The target was the terminase small subunit from Fastidiosibacteraceae, possibly just one domain of it.

Target sequence: MPTIIKGNIVTRQQAADTFGFDVITIDNWVRRGCPYVKKGGRGKAWSFNTADLFKWRLQEEAQRKANKYDDLQNGEELDLKIKIARLRLTDAQAENEEIKARLASSKAIDAEQLEHALAEVLGMMRNKLLGIPERVETTLVGETDKDVFKKILTAELKDAMYAACDGIDETLDKLTTGEQNND

Starting minibinder: MSRRERLAAEQDRIAEEVADAFEGPSEQVQRNFAEAALHFAELLSLEPGPVPDLARDLAIRIAEKYEERRRR

All structures and outcomes here were computed, by predicting each complex and assessing its interface, and none was measured.

## Mutant 1: V18->P

V18, in the binder's first helix, only grazed target L129 and L130. If it became proline, the binder was predicted to bind far worse than the baseline, which at this point was the starting design. The mutant could not be placed on the target with confidence. Proline lacks the backbone NH that a helix needs, so the damage probably lay in the binder's fold.

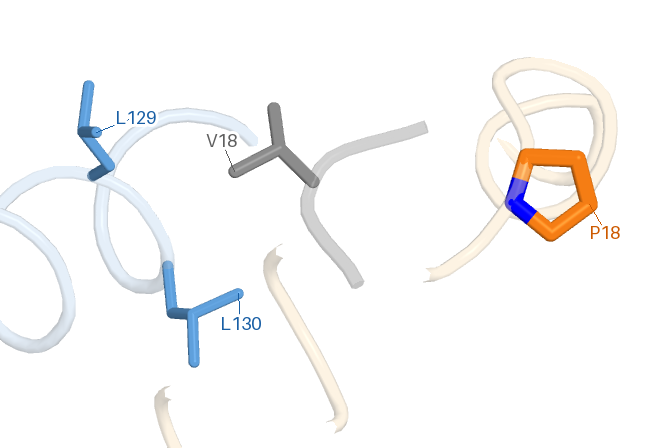
V18->P near target L129 and L130, with the mutant laid onto the earlier pose, the old side chain gray, the new one orange and target residues blue. Dashes in these pictures mark polar contacts in a single prediction; only those that persist from model to model count as bonds in the text.

## Mutant 2: A63->Q

A63, in the binder's third helix, rested against target I82. Once glutamine replaced it, the modelled interaction was severely undermined. Q63 still touched I82, but binder Y66 and E67 lost their contacts with target L78 and D79, respectively. The longer, polar side chain may have wedged this end of the helix away from the target.

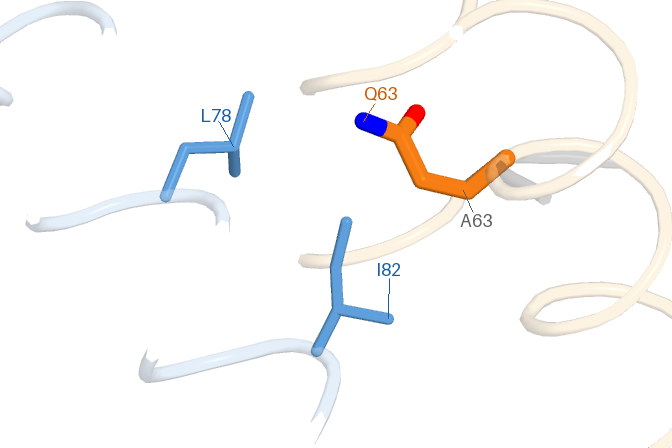
A63->Q beside target L78 and I82, with the old binder laid onto the new pose.

## Mutant 3: I60->Q

Binder I60, a turn earlier in that helix, lay across target A85, R86 and L89. All told, the glutamine mutant was predicted to bind much more weakly. Q60 made no lasting target contact. Binder D53 and D57 came off target L89, and D57 lost its salt bridge to target R86, although binder V51 reached target V121. Isoleucine probably supplied a nonpolar anchor that a flexible amide could not replace.

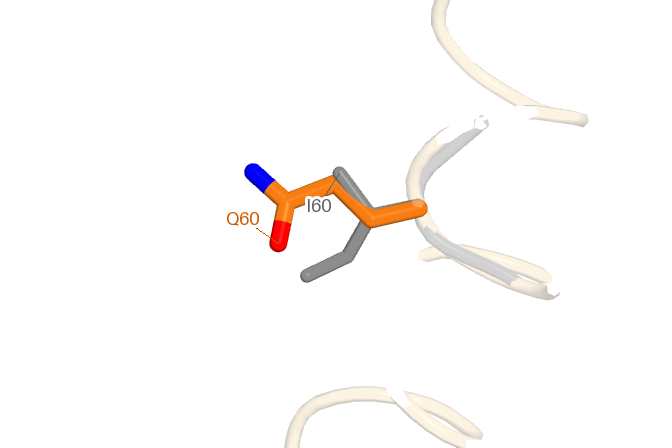
I60->Q, with the old binder laid onto the new pose and no target residue near enough to draw.

## Mutant 4: L38->V

L38, in the binder's second helix, touched target K81 and I82. If it was shortened to valine, the binder was expected to bind better, and this mutant became the baseline. V38 touched the same residues, so the contacts did not explain the gain. A more compact hydrophobic group may simply have fitted more easily against the target helix.

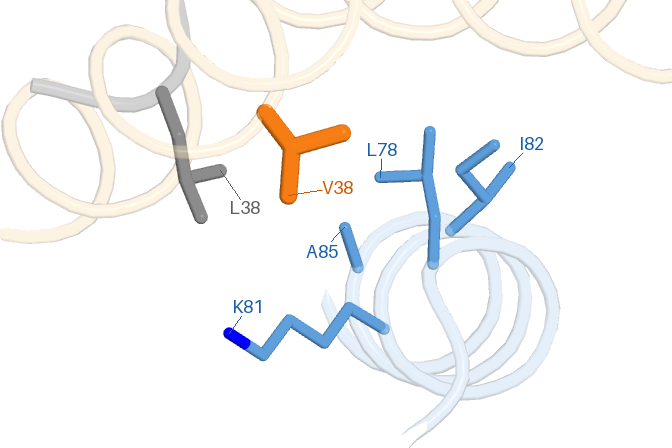
L38->V among target L78, K81, I82 and A85.

## Mutant 5: L7->Y

L7, in the binder's first helix, sat on target L118 and A119. Once it became tyrosine, the predicted interaction was greatly weakened. Y7 kept L118, left A119 and lay against target E115, hydrogen-bonding to its backbone. New polar contacts formed elsewhere, but binder L54 lost target L122 and binder R3 lost target E112. The ring was probably too bulky, disturbing the packing around it.

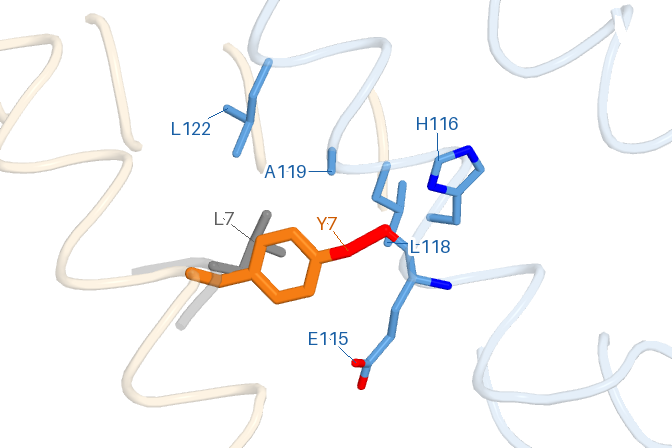
L7->Y with target E115, H116, L118, A119 and L122.

## Mutant 6: F40->L

F40, in the binder's second helix, contacted target L157, K158 and M161. All told, the leucine mutant bound about as strongly as the baseline in the prediction, and it was not kept. L40 held the same partners, and binder L44 gained target Y162. The site seemed to need hydrophobic bulk without requiring an aromatic ring.

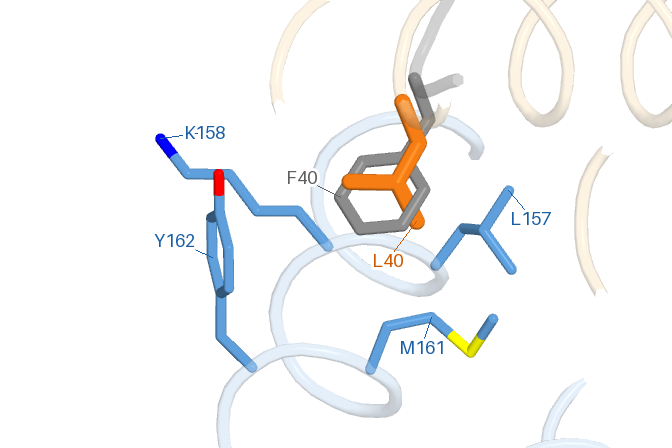
F40->L next to target L157, K158, M161 and Y162.

## Mutant 7: V18->I

In the current baseline, binder V18 leaned on target L129. If isoleucine took its place, the binder was predicted to bind about equally well, so valine stayed. I18 and binder E17 both reached target L130, while binder L7 lost target L118 and binder L58 lost target M125. The gains and losses may have cancelled. Unlike proline, isoleucine would have preserved the helix's backbone hydrogen bonds.

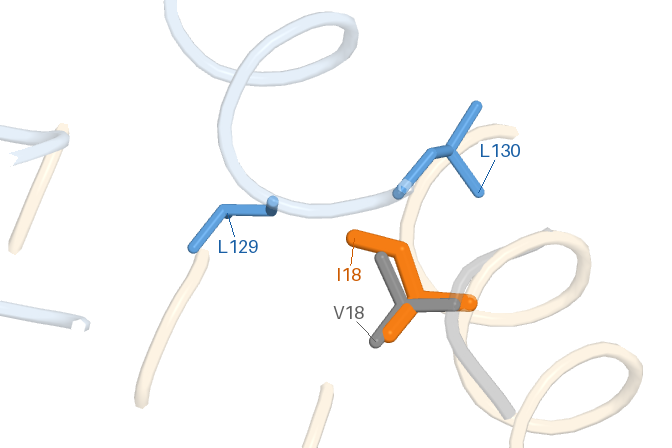
V18->I facing target L129 and L130.

## Mutant 8: E64->Y

E64, in the binder's third helix, touched target I82 and formed a salt bridge with target R86. Once it was changed to tyrosine, the computed interaction was weakened. Y64 only brushed those residues, and binder D57 also lost its salt bridge to R86. New contacts with target Q93 and L78 did not compensate, which suggested that the arginine was best met by negative charge.

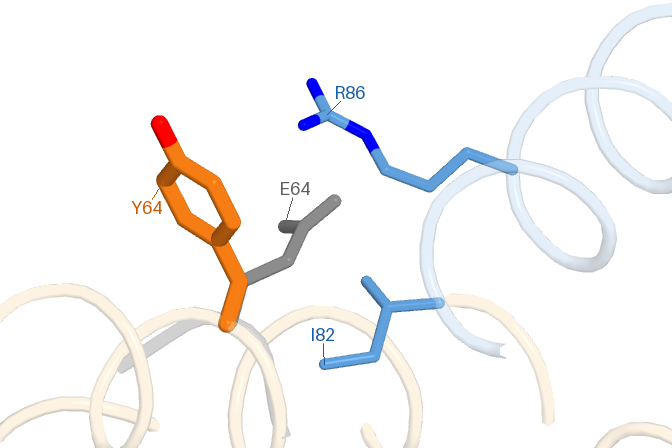
E64->Y alongside target I82 and R86.

## Mutant 9: Q11->L

Q11, in the binder's first helix, rested on target L122. All told, the leucine mutant was expected to bind more weakly. L11 still met L122, but binder L7 lost target L118. Although leucine looked like a good chemical match, its branched shape may have displaced the neighbouring side chain.

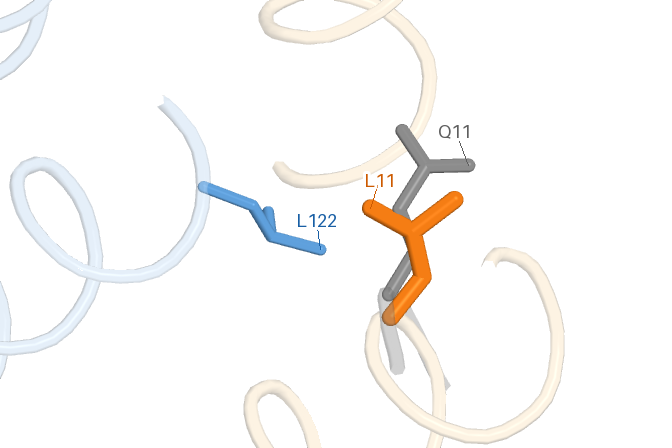
Q11->L against target L122.

## Mutant 10: L58->F

L58, in the binder's third helix, nestled against target M125 and L129. If it was enlarged to phenylalanine, the binder was predicted to bind far worse. F58 kept both partners and added target L122, while binder E17 reached target L130 and binder R13 came near the like-charged target R126. The contacts hardly accounted for so large a drop, but the ring may have overfilled a tight space between helices.

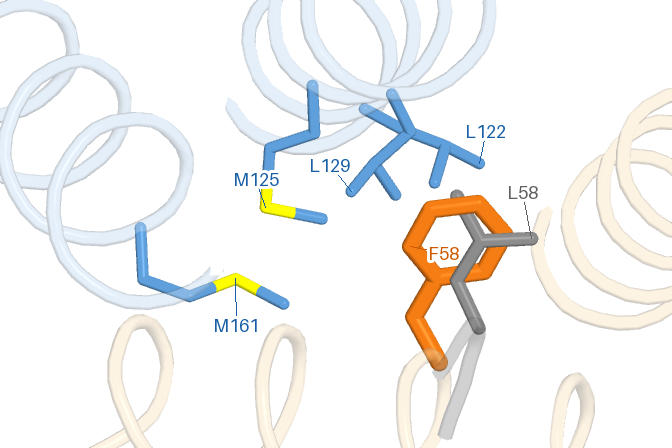
L58->F amid target L122, M125, L129 and M161.

## Mutant 11: N32->R

N32, in the binder's second helix, touched target F149. Once arginine was substituted, the modelled interaction was strengthened, and the mutation joined L38->V in the baseline. R32 lay along both F149 and target K146, despite sharing the lysine's positive charge. Binder P25 also gained target P133, and binder L44 gained target Y162. Arginine's long chain probably covered enough extra surface to outweigh the repulsion.

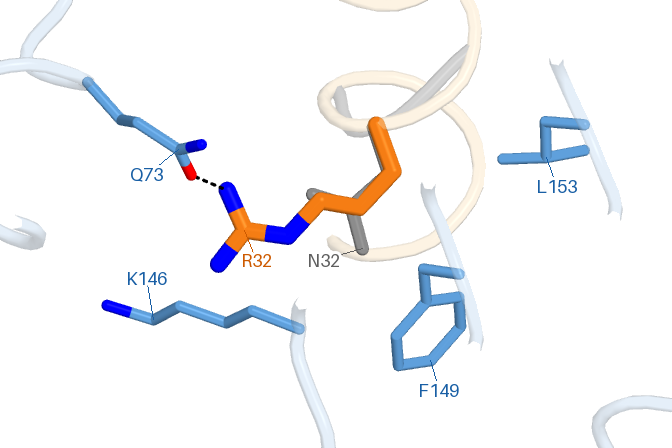
N32->R with target Q73, K146, F149 and L153.

## Mutant 12: E35->A

Binder E35, a turn further along, lay against target L78. All told, the alanine mutant had much weaker predicted binding. A35 scarcely reached L78, and binder Y66 lost that residue too. Binder P25 and Q28 also parted from target P133 and F149, respectively. The glutamate's methylene groups had probably helped to cover the leucine, a job for which alanine was too short.

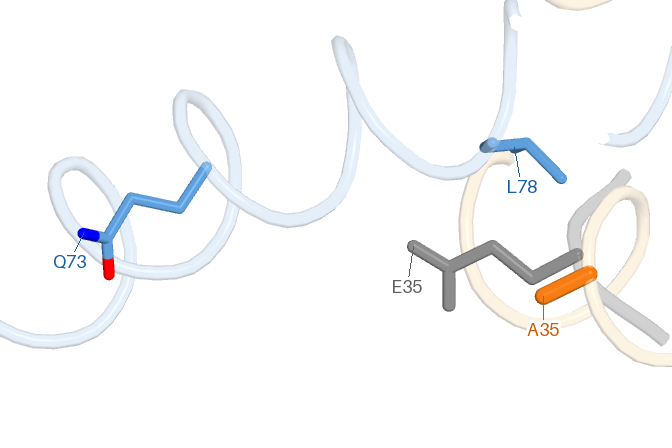
E35->A near target Q73 and L78.

## Mutant 13: I60->K

Binder I60 still spanned target A85, R86 and L89. If it was replaced by lysine, the binder was expected to bind far worse. K60 found no stable partner, and the binder shifted on the target, breaking the contact of its E35 with target L78 and the salt bridge of its R4 with target E97. As with glutamine, the likely cause was the loss of a nonpolar anchor, perhaps compounded here by repulsion from R86.

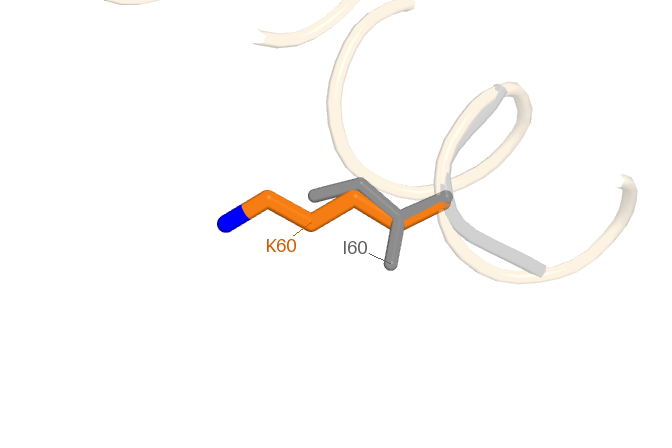
I60->K, with the old binder laid onto the new pose and no target residue within drawing range.

## Mutant 14: P50->D

P50, near the start of the binder's third helix, touched target K100 and L118. Once it became aspartate, the predicted interaction was badly undermined. No reliable bound arrangement emerged, so there were no new contacts to interpret. Aspartate might have paired with K100, but it would also have put a charge against L118 and removed the rigidity of the proline ring.

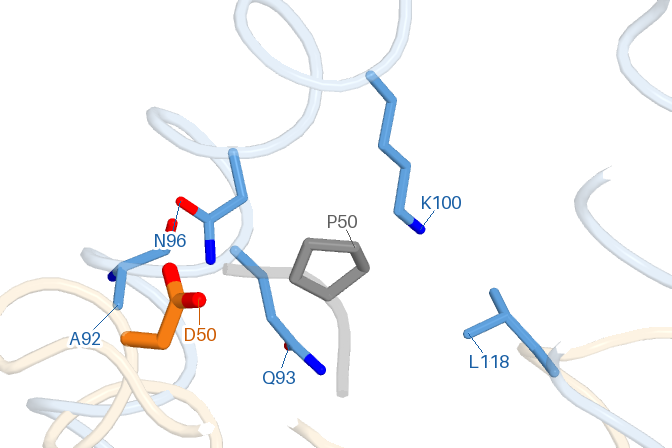
P50->D among target A92, Q93, N96, K100 and L118, with the mutant laid onto the earlier pose.

## Mutant 15: I60->T

This mutation put threonine in place of binder I60, on the patch formed by target A85, R86 and L89. All told, the mutant was computed to bind more weakly, though the drop was smaller than with glutamine or lysine. T60 retained only R86. Elsewhere, binder L7 lost target A119 and binder R6 gained a salt bridge to target E115. Threonine branches like isoleucine but is smaller and more polar, so it probably preserved only part of the anchor.

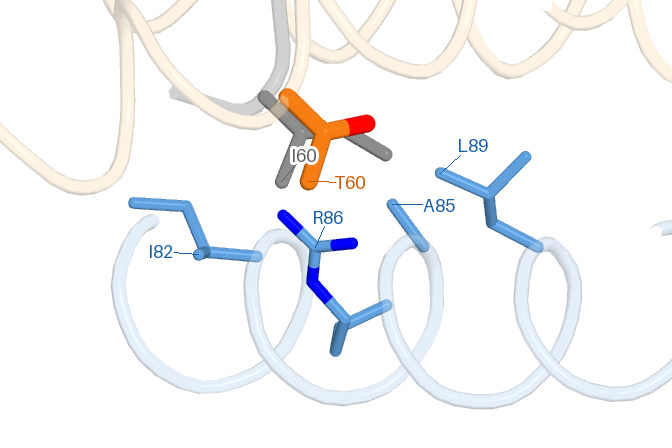
I60->T beside target I82, A85, R86 and L89.

## Mutant 16: D53->V

D53, early in the binder's third helix, touched target L89 and hydrogen-bonded to target N96. If it was swapped for valine, the binder was predicted to bind better, and the mutation was carried into the baseline. V53 sat against N96 without the hydrogen bond or the L89 contact, and binder V51 gained target V121. Sheltering a carboxylate from water may have cost more than its hydrogen bond returned.

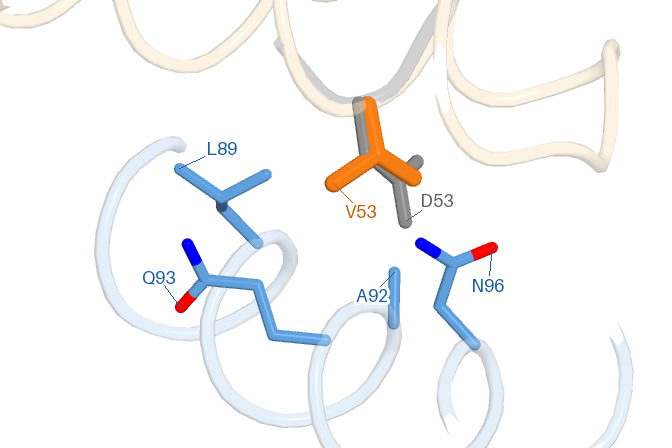
D53->V with target L89, A92, Q93 and N96.

## Mutant 17: E67->L

E67, late in the binder's third helix, touched target I82 and lay close to the like-charged target D79. Once leucine was introduced, the modelled interaction stayed about as strong as in the baseline, and the mutation was not adopted. L67 contacted target L78, D79 and I82. Removing the repulsion brought no clear benefit, perhaps because water already screened the charges at this edge of the interface.

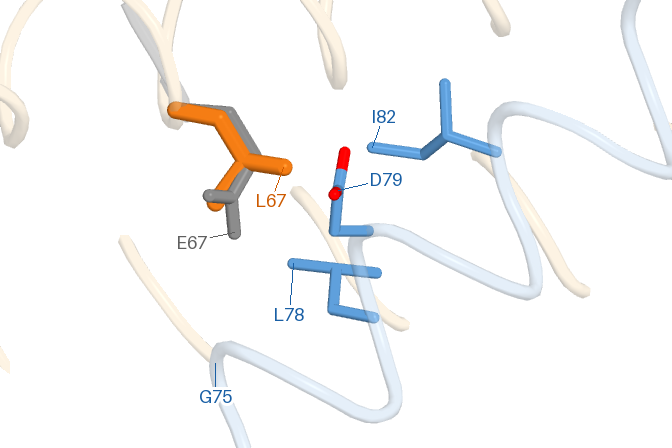
E67->L near target G75, L78, D79 and I82.

## Mutant 18: L54->A

L54, in the binder's third helix, bore on target L118 and L122. All told, the alanine mutant was predicted to bind more weakly. A54 kept only a faint contact with L122, and binder L7 lost target A119. Binder R3 and R6 formed salt bridges with target E115, but these apparently could not make up for a gap in the hydrophobic packing.

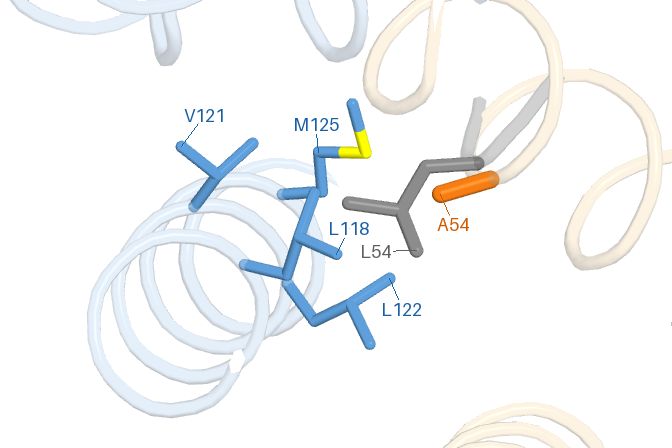
L54->A facing target L118, V121, L122 and M125.

## The final design

The best design combined N32->R/L38->V/D53->V. It was predicted to bind far better than the starting design, and its interface was modelled with confidence.

Final sequence: MSRRERLAAEQDRIAEEVADAFEGPSEQVQRRFAEAAVHFAELLSLEPGPVPVLARDLAIRIAEKYEERRRR

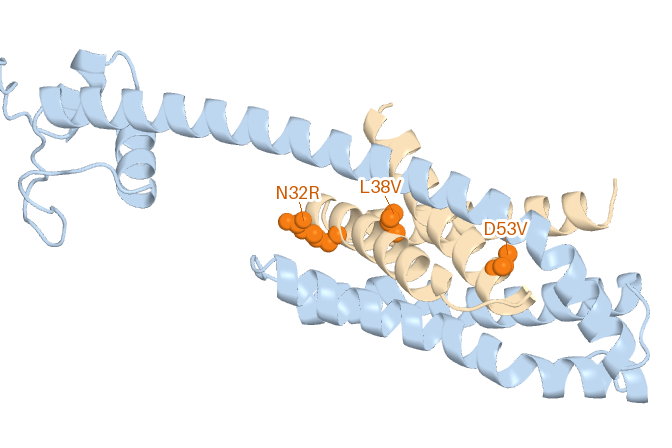
The whole final complex, with the target pale blue, the binder pale orange and the side chains changed by N32->R/L38->V/D53->V as orange spheres.

## What the target wanted

The predictions favored closely fitted aliphatic side chains along the target's hydrophobic stripe of L118, L122, M125 and L129. Leucine suited binder positions 7, 54 and 58, whereas aromatic rings at 7 or 58 and alanine at 54 did worse. Glutamine outperformed leucine at 11, and valine or isoleucine served at 18. Proline was favored over aspartate at 50 but was very costly at 18, within a helix.

Along the target helix running from L78 to N96, the predictions favored isoleucine at binder position 60 over every polar or charged replacement tried. They also favored a small residue at 63, valine at 38 and 53, a side chain at 35 long enough to reach target L78, and glutamate at 64 to pair with target R86. Position 67 accepted either glutamate or leucine.

On the target surface from K146 to Y162, they favored arginine at binder position 32 and a sizeable hydrophobic residue, phenylalanine or leucine, at 40. Binder F22 and F33 also lay against the target's hydrophobic surface, around I132, but were never varied.

Overall, the predictions argued against crowding snug sites, trimming side chains that covered target leucines, and trading hydrophobic packing for salt bridges or hydrogen bonds at the rim.